The target is a STAS/SEC14 domain-containing protein from Chloroflexota.

Target sequence: MSNIEYIQHPNGIHEFIWQEPVVGTIKEWLEKLEEIYEAAAPNSLLMFLIDALVTISPEATYQHIQQFRAKQSKRLFTRTAVLYNTAMPPQDIRRVENLFNRETDVYRVFNPNKRNEAIKWLLA

Starting nanobody, numbered sequentially rather than by an antibody scheme: EVQLVESGGGLVQTGDSLRLSCAASGSTSNIYYMAWFRQAPGKQRELVARVSRRGNTAYADFAKVRFTISRDTAKQTVYLQMSSLRPEDTAVYYCAVRTEDGLYWGQGTQVTVSS

Predicted structure:
């Protein structure tokens, strides 16, 4: 039984549903990301939607993805929308987005009831 | 397509208990999770509790002690048992169901806790 569900949508969005609030969820997510990165053409755009119903520390998540990104040699662009289920103060939202944002990677946080807005942003 | 019908809300006093129910119908063969969220006036909608397809539960910190989520798979119904209710629990409570096709929301049921 996996800690994530993965859905590849016809519109090109890769959606992850994080099922459990454990480190294993982050590791399974990154294993699937590696498959997606390996299959992608250089300089292409990857669009990710994360249903993060369960809360995992942004700092712990960042440490793992930082290591993942350091291993990547292929140049790719990413947009990631996260449906975050816990009310966050605006300063914490900005802090989380700033942790993950880079020249080639754009990250945004949405409330779960704004899933349609997140999809619109990803496809924009 | 999934239809959700919430029930069980109402006006109660501080310290009371209340049980919310949400029945799912339609395309319900692959439910990944069922959940309760709440939204107080002027605030963002926030998770109260969820139950995964494996039956594992998770709770927001404010709900851990006082609330219990449960699921009747045969009826495709999720429940929220709320105890020791406080005025700050006053909100519209929304059922949410995640399937492969999307995230579906109920219309909400009002819970009002008077002091």
């Amino acid at each position: 039984m996996s800690n994530i569900e993965y859905i590849q949508h016809p519109n090109g969005i890769h959606e992850f549903i994080w099922q459990e609030p454990v480190v294993g969820t982050i590791k399974e997510w990154l294993e699937k990301l590696e498959e997606i990165y390996e299959a992608a053409a250089p300089n292409s755009l990857l669009m990710f939607l994360i249903d993060a119903l369960v809360t995992i520390s942004p700092e712990a998540t960042y440490q793992h993805i930082q290591q993942f990104r350091a291993k990547q040699s292929k140049r790719l662009f990413t947009r990631t929308a996260v449906l975050y289920n816990t009310a966050m103060p605006p300063q914490d939202i900005r802090r989380v987005e700033n942790l993950f944002n880079r020249e080639t990677d754009v990250y945004r946080v949405f409330n779960p009831n704004k899933r349609n807005e997140a999809i619109k942003w990803l496809l924009a | 397509e999934v239809q959700l019908v919430e029930s069980g809300g109402g006006l109660v006093q501080t310290g009371d208990s209340l049980r919310l129910s949400c029945a799912a119908s339609g395309s319900t063969s692959n439910i990944y999770y069922m959940a309760w969220f709440r939204q107080a006036p002027g605030k963002q909608r926030e998770l109260v509790a969820r139950v995964s397809r494996r039956g594992n539960t998770a709770y927001a910190d404010f709900a851990k002690v006082r609330f219990t989520i449960s699921r009747d798979t045969a009826k495709q119904t999720v429940y929220l048992q709320m105890s020791s209710l406080r005025p700050e629990d006053t909100a519209v409570y929304y059922c949410a169901v995640r399937t492969e096709d999307g995230l579906y929301w109920g219309q909400g049921t009002q819970v009002t806790v008077s002091s």

All structures and changes in binding described here are predicted, not measured.

## Mutant 1: Arg98Asp

After Arg98Asp, the binder is predicted to hold the target far more loosely than the starting design does. Arg98, in the CDR3 loop, forms salt bridges with target Glu15 and Asp51 and rests against target Ile17. The mutant has no reliable bound model, but aspartate would put a negative charge near those carboxylates, probably turning attraction into repulsion.

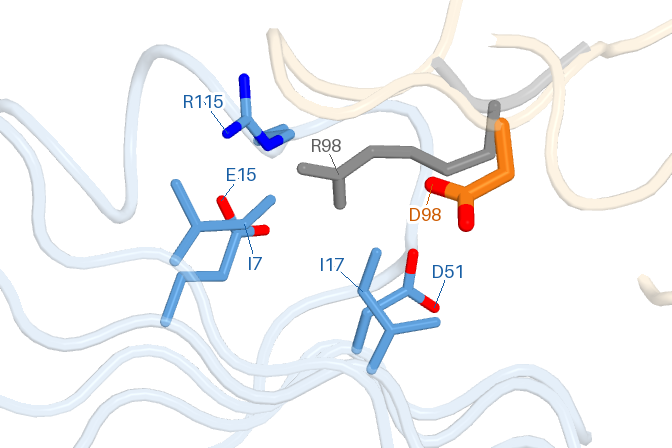
Arg98Asp laid onto the earlier pose, with the old side chain gray, the new one orange, and target residues including Glu15, Ile17 and Asp51 blue. Here and below, any dashes link polar atoms that lie close in one sampled model; the text goes by what most predictions agree on, which may be fewer bonds.

## Mutant 2: Tyr32Phe + Tyr33Leu

If the binder acquires Tyr32Phe + Tyr33Leu, the complex is expected to be far less stable. In CDR1, Tyr32 lies against target Glu5 and Ile17, while Tyr33 touches target Ile17 and Leu53 and hydrogen-bonds to Asp51. No dependable pose emerges for the mutant. Losing the hydroxyls or the ring at 33 could matter, but the mutations cannot be judged separately.

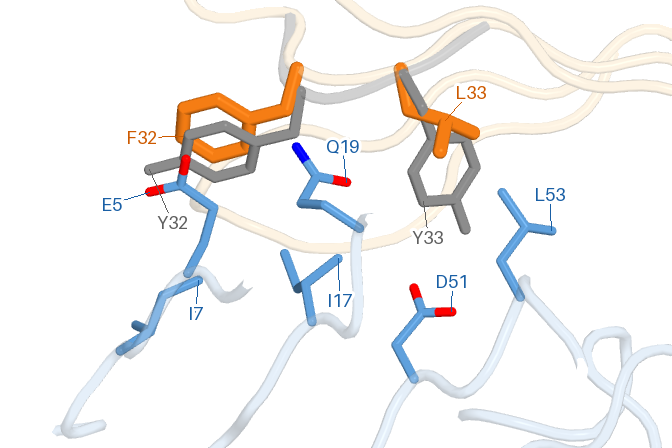
Tyr32Phe + Tyr33Leu laid onto the earlier pose, near target Glu5, Ile17, Asp51 and Leu53.

## Mutant 3: Asn56Tyr

The binder with Asn56Tyr is a weaker predicted hit than the starting design. Asn56, in CDR2, hydrogen-bonds to target Glu20. Tyrosine still touches Glu20 but loses that bond, and the salt bridge from binder Arg50 to Glu20 also disappears. The bulky ring may disturb this polar patch.

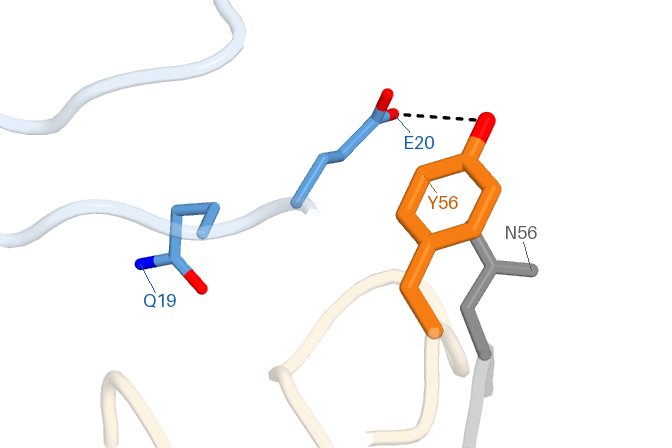
Asn56Tyr beside target Gln19 and Glu20.

## Mutant 4: Asn56Gly + Asp101Pro

For Asn56Gly + Asp101Pro, the computed verdict is neutral for binding, so the starting design stays. Glycine gives up the contact with target Glu20, while proline in CDR3 grazes target Arg115, replacing an aspartate with no lasting contact. Unless proline compensates, the Asn56 hydrogen bond is dispensable, suggesting that tyrosine's problem is its bulk.

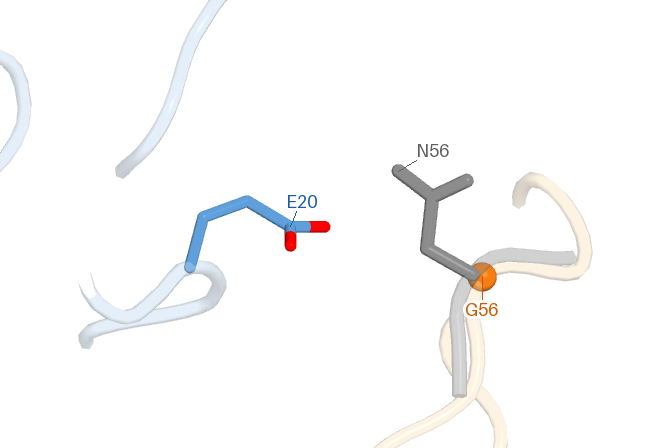
Asn56Gly beside target Glu20.

## Mutant 5: Glu100Arg

The Glu100Arg mutant is predicted to be affinity-enhancing and becomes the best design so far. Both side chains at this CDR3 position lean on target Ile7, so direct contacts do not explain the gain. A positive charge may simply suit a target surface carrying Glu5, Glu15 and Asp51, since charges attract without touching.

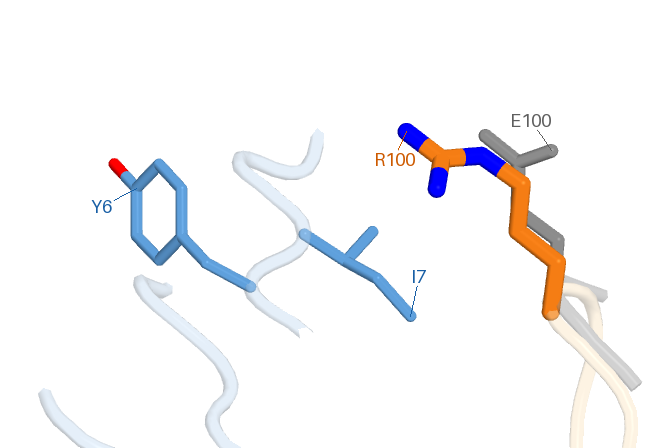
Glu100Arg beside target Tyr6 and Ile7.

## Mutant 6: Tyr32Ile + Arg53Ala

With Tyr32Ile + Arg53Ala added to the Glu100Arg design, modelled binding is looser. Isoleucine keeps the packing against target Glu5 and Ile17, but alanine removes the CDR2 salt bridge from Arg53 to Glu5. Binder Arg100 now pairs with Glu5, apparently without making up the difference. Either mutation could be responsible.

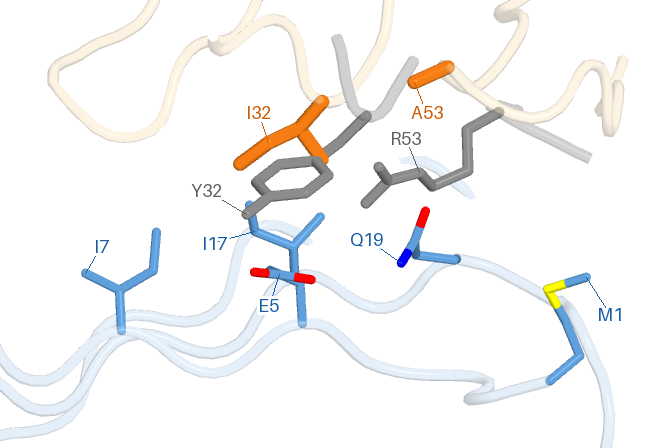
Tyr32Ile + Arg53Ala near target Glu5, Ile17 and Gln19.

## Mutant 7: Arg100Leu + Asp101Glu

After Arg100Leu + Asp101Glu, the predicted grip is looser than that of the best design so far. Leucine still meets target Ile7, and glutamate brushes target Arg115 as aspartate does in that design. Elsewhere, binder Leu47 and Arg50 lose contact with target Leu53, while binder Arg54 reaches target Glu20. The lost positive charge is a plausible cause, though this pair alone cannot establish it.

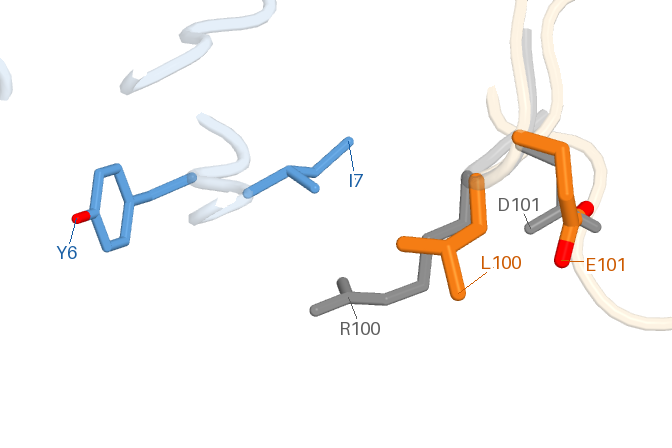
Arg100Leu + Asp101Glu with target Tyr6 and Ile7.

## Mutant 8: Asp101Glu

If the binder acquires only Asp101Glu, the complex is expected to be about as stable as before, and the mutation is not kept. The faint contact with target Arg115 fades, and binder Arg54 again reaches target Glu20. This points to Arg100Leu as the source of the previous loss, supporting the idea that position 100 benefits from positive charge.

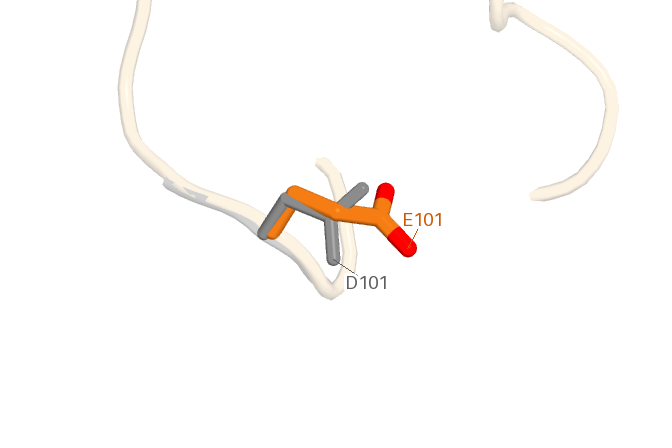
Asp101Glu, with no target residue close enough to draw.

## Mutant 9: Leu103Trp

The binder with Leu103Trp is a far weaker predicted hit than the best design so far. Leu103, in CDR3, sits against target Pro112, whereas the mutant cannot be placed on the target with confidence. Tryptophan is also hydrophobic, but its large, rigid rings probably do not fit this space.

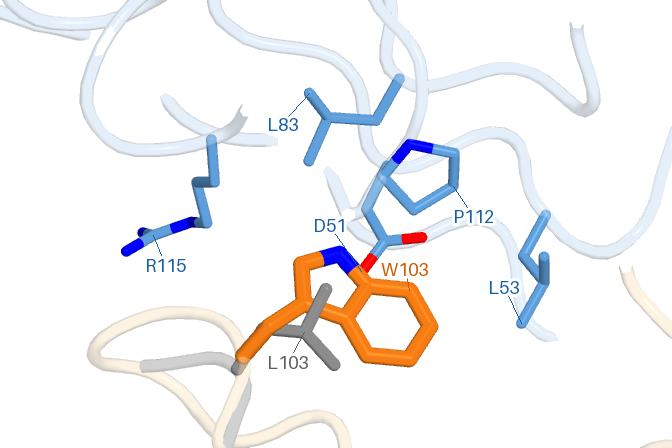
Leu103Trp laid onto the earlier pose, near target Leu53, Leu83, Pro112 and Arg115.

## Mutant 10: Arg50His + Arg54Ser

For Arg50His + Arg54Ser, the computed verdict is stabilizing, and both CDR2 mutations join Glu100Arg in the best design so far. Arg50 touches target Leu53 and hydrogen-bonds to the backbone of target Gln19. Histidine instead bonds to the Leu53 backbone and nestles against target Leu53 and Val54. At binder position 54, arginine's contacts with target Met1 and Ser2 give way to hydrogen bonds from serine's backbone and side chain to target Glu20.

The neighbours adjust too. Binder Tyr32 gains a hydrogen bond to target Glu5 and contact with Gln19, binder Tyr33 trades target Ile17 for Val54, and binder Arg53 loses its salt bridge to Glu5. Shorter side chains may let CDR2 settle against the target's loops, but neither mutation can be credited alone.

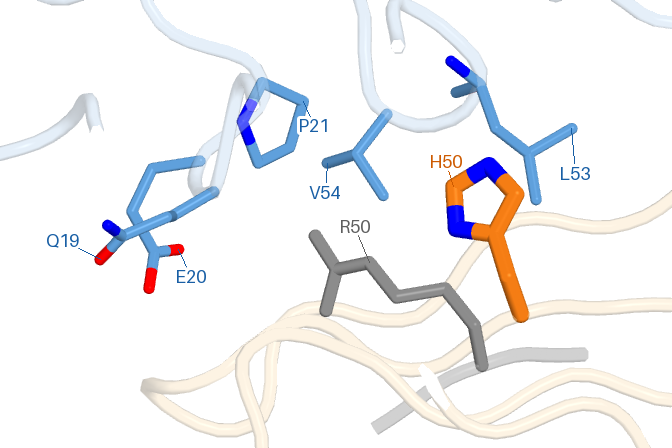
Arg50His near target Gln19, Glu20, Leu53 and Val54.

## Mutant 11: Arg53Ser + Arg98Ser

The Arg53Ser + Arg98Ser mutant is predicted to be strongly affinity-reducing. In the best design so far, Arg53 hydrogen-bonds to target Gln19, and Arg98 still pairs with target Glu15 and Asp51. Without them, no convincing complex emerges. Given Arg98Asp, position 98 is the likelier cause, although this mutant does not isolate it.

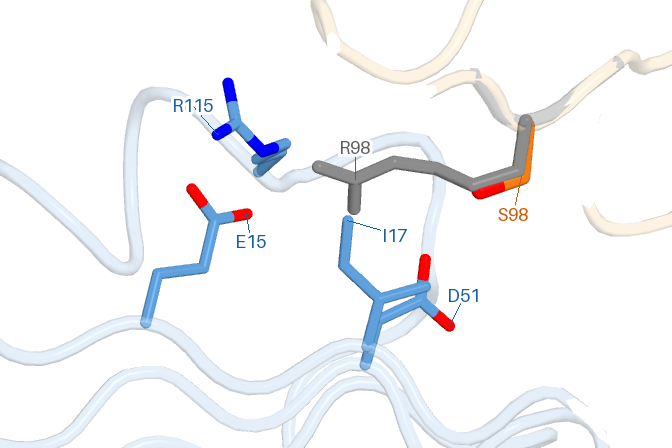
Arg98Ser laid onto the earlier pose, near target Glu15, Ile17, Asp51 and Arg115.

## Mutant 12: Arg53Lys

With Arg53Lys, modelled binding is much like that of the best design so far, and arginine stays. The hydrogen bond to target Gln19 is replaced by one from lysine's backbone to target Glu20. Arginine's particular bond therefore seems unnecessary, at least when the charge is preserved.

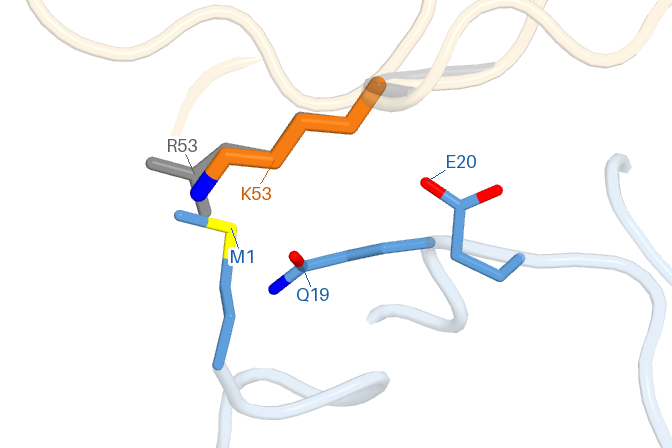
Arg53Lys near target Met1, Gln19 and Glu20.

## Mutant 13: Ser52Asn

After Ser52Asn, the binder is predicted to hold on far more loosely than the best design so far. Ser52, in CDR2, hydrogen-bonds to target Glu20, and the mutant has no trustworthy pose. Asparagine can also donate hydrogen bonds, so its larger size or different geometry is the likely obstacle.

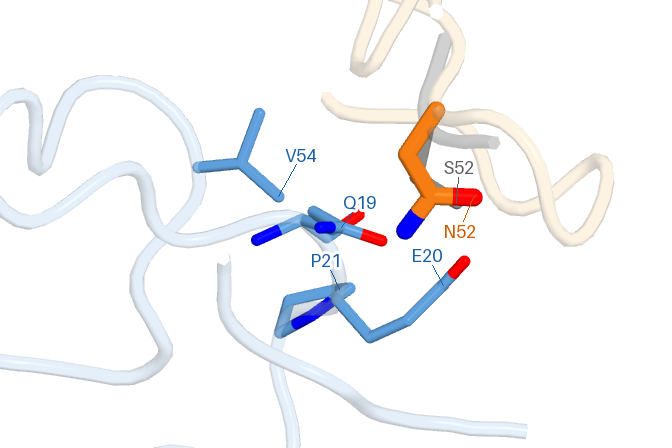
Ser52Asn laid onto the earlier pose, near target Gln19, Glu20, Pro21 and Val54.

## Mutant 14: Tyr32Gln + Ser52Asn

If the binder acquires Tyr32Gln + Ser52Asn, the complex is expected to be far less stable. Along with the serine facing target Glu20, this removes a tyrosine that bonds to target Glu5 and lies against Ile17 and Gln19. The new contacts are uncertain. Because Ser52Asn alone is so damaging, we learn little about glutamine at 32.

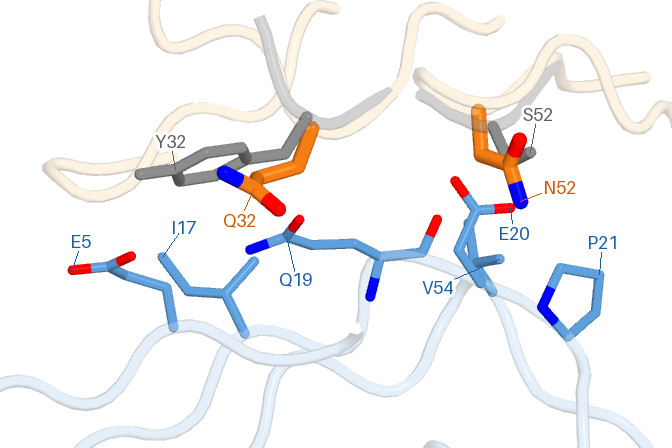
Tyr32Gln + Ser52Asn laid onto the earlier pose, near target Glu5, Ile17, Gln19 and Glu20.

## Mutant 15: Tyr33Leu + Ser54Arg

The binder with Tyr33Leu + Ser54Arg is a far weaker predicted hit, and it sits differently on the target. Leucine keeps tyrosine's contact with target Val54 but loses Leu53 and the hydrogen bond to Asp51. Arginine replaces serine's hydrogen bonds to target Glu20 with a salt bridge and also reaches target Met1 and Asn3. Attractive new contacts thus need not improve a design, and either mutation may contribute to the loss.

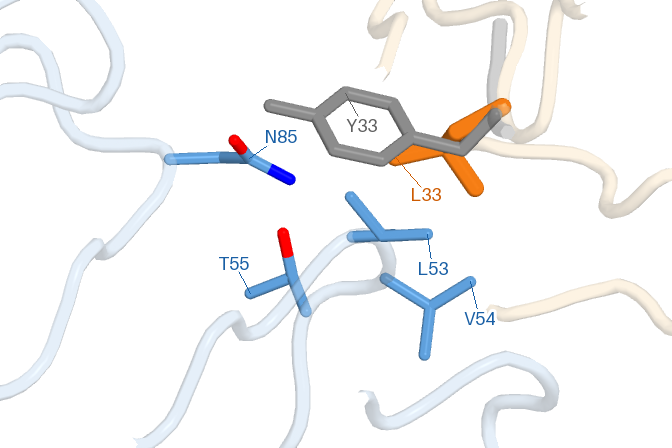
Tyr33Leu with the old binder laid onto the new pose, near target Leu53, Val54, Thr55 and Asn85.

## Mutant 16: Tyr33Pro

For Tyr33Pro, the computed verdict is strongly destabilizing. Proline touches target Gln19 and Val54 but no longer reaches Asp51 or Leu53. Binder Tyr32 also loses target Glu5 and Ile17, although binder Arg53 gains contacts, including a salt bridge to Glu5. The loss probably reflects the missing ring and hydroxyl, and perhaps proline's constraint on the CDR1 backbone.

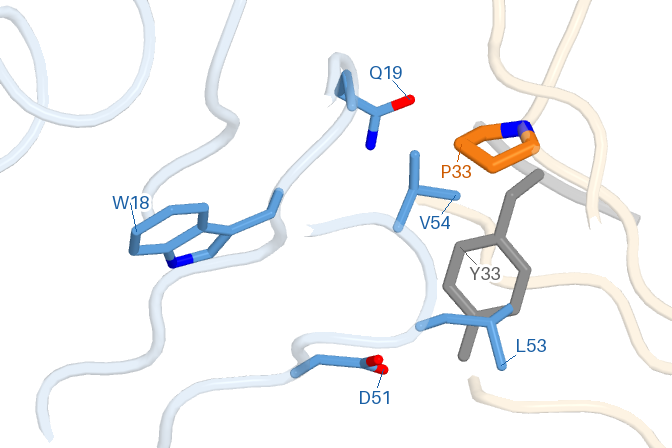
Tyr33Pro near target Gln19, Asp51, Leu53 and Val54.

## What this target wants from a binder

The best design overall carries Arg50His + Arg54Ser + Glu100Arg. Its interface is modelled with confidence, and it is predicted to bind far better than the starting design.

Final sequence: EVQLVESGGGLVQTGDSLRLSCAASGSTSNIYYMAWFRQAPGKQRELVAHVSRSGNTAYADFAKVRFTISRDTAKQTVYLQMSSLRPEDTAVYYCAVRTRDGLYWGQGTQVTVSS

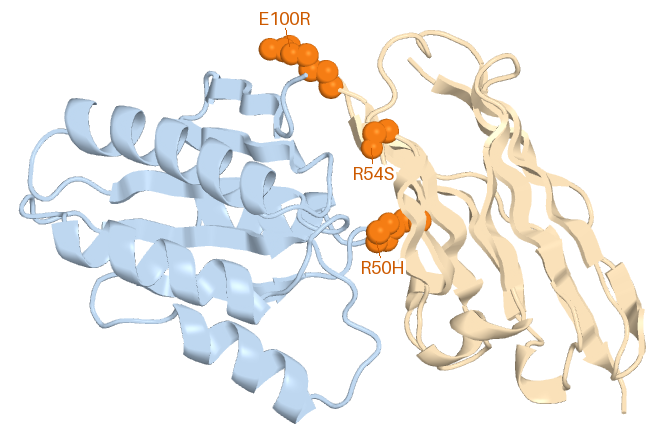
The final complex, with the target pale blue, the binder pale orange, and the side chains changed by Arg50His + Arg54Ser + Glu100Arg as orange spheres.

The predictions favor positive charge and tyrosines facing the target's acidic strands. Binder Arg98 pairs with target Glu15 and Asp51, and Arg100 with target Glu5. Binder Tyr33 combines packing with a hydrogen bond to target Asp51. Tyr32 does likewise at target Glu5, though it is never mutated alone.

In CDR2, they favor compact polar residues: Ser52 and Ser54 facing target Glu20, together with His50 against target Leu53 and Val54. Binder Leu103 suits target Pro112. The framework also makes contacts, untested here, including Phe37 and Leu47 on target Leu53 and Trp105 on target Pro112.

Lysine at binder position 53 and glutamate at 101 appear tolerated. The predictions argue against removing positive charge at 98 or 100, replacing Tyr33, or adding bulk at 52, 56 or 103.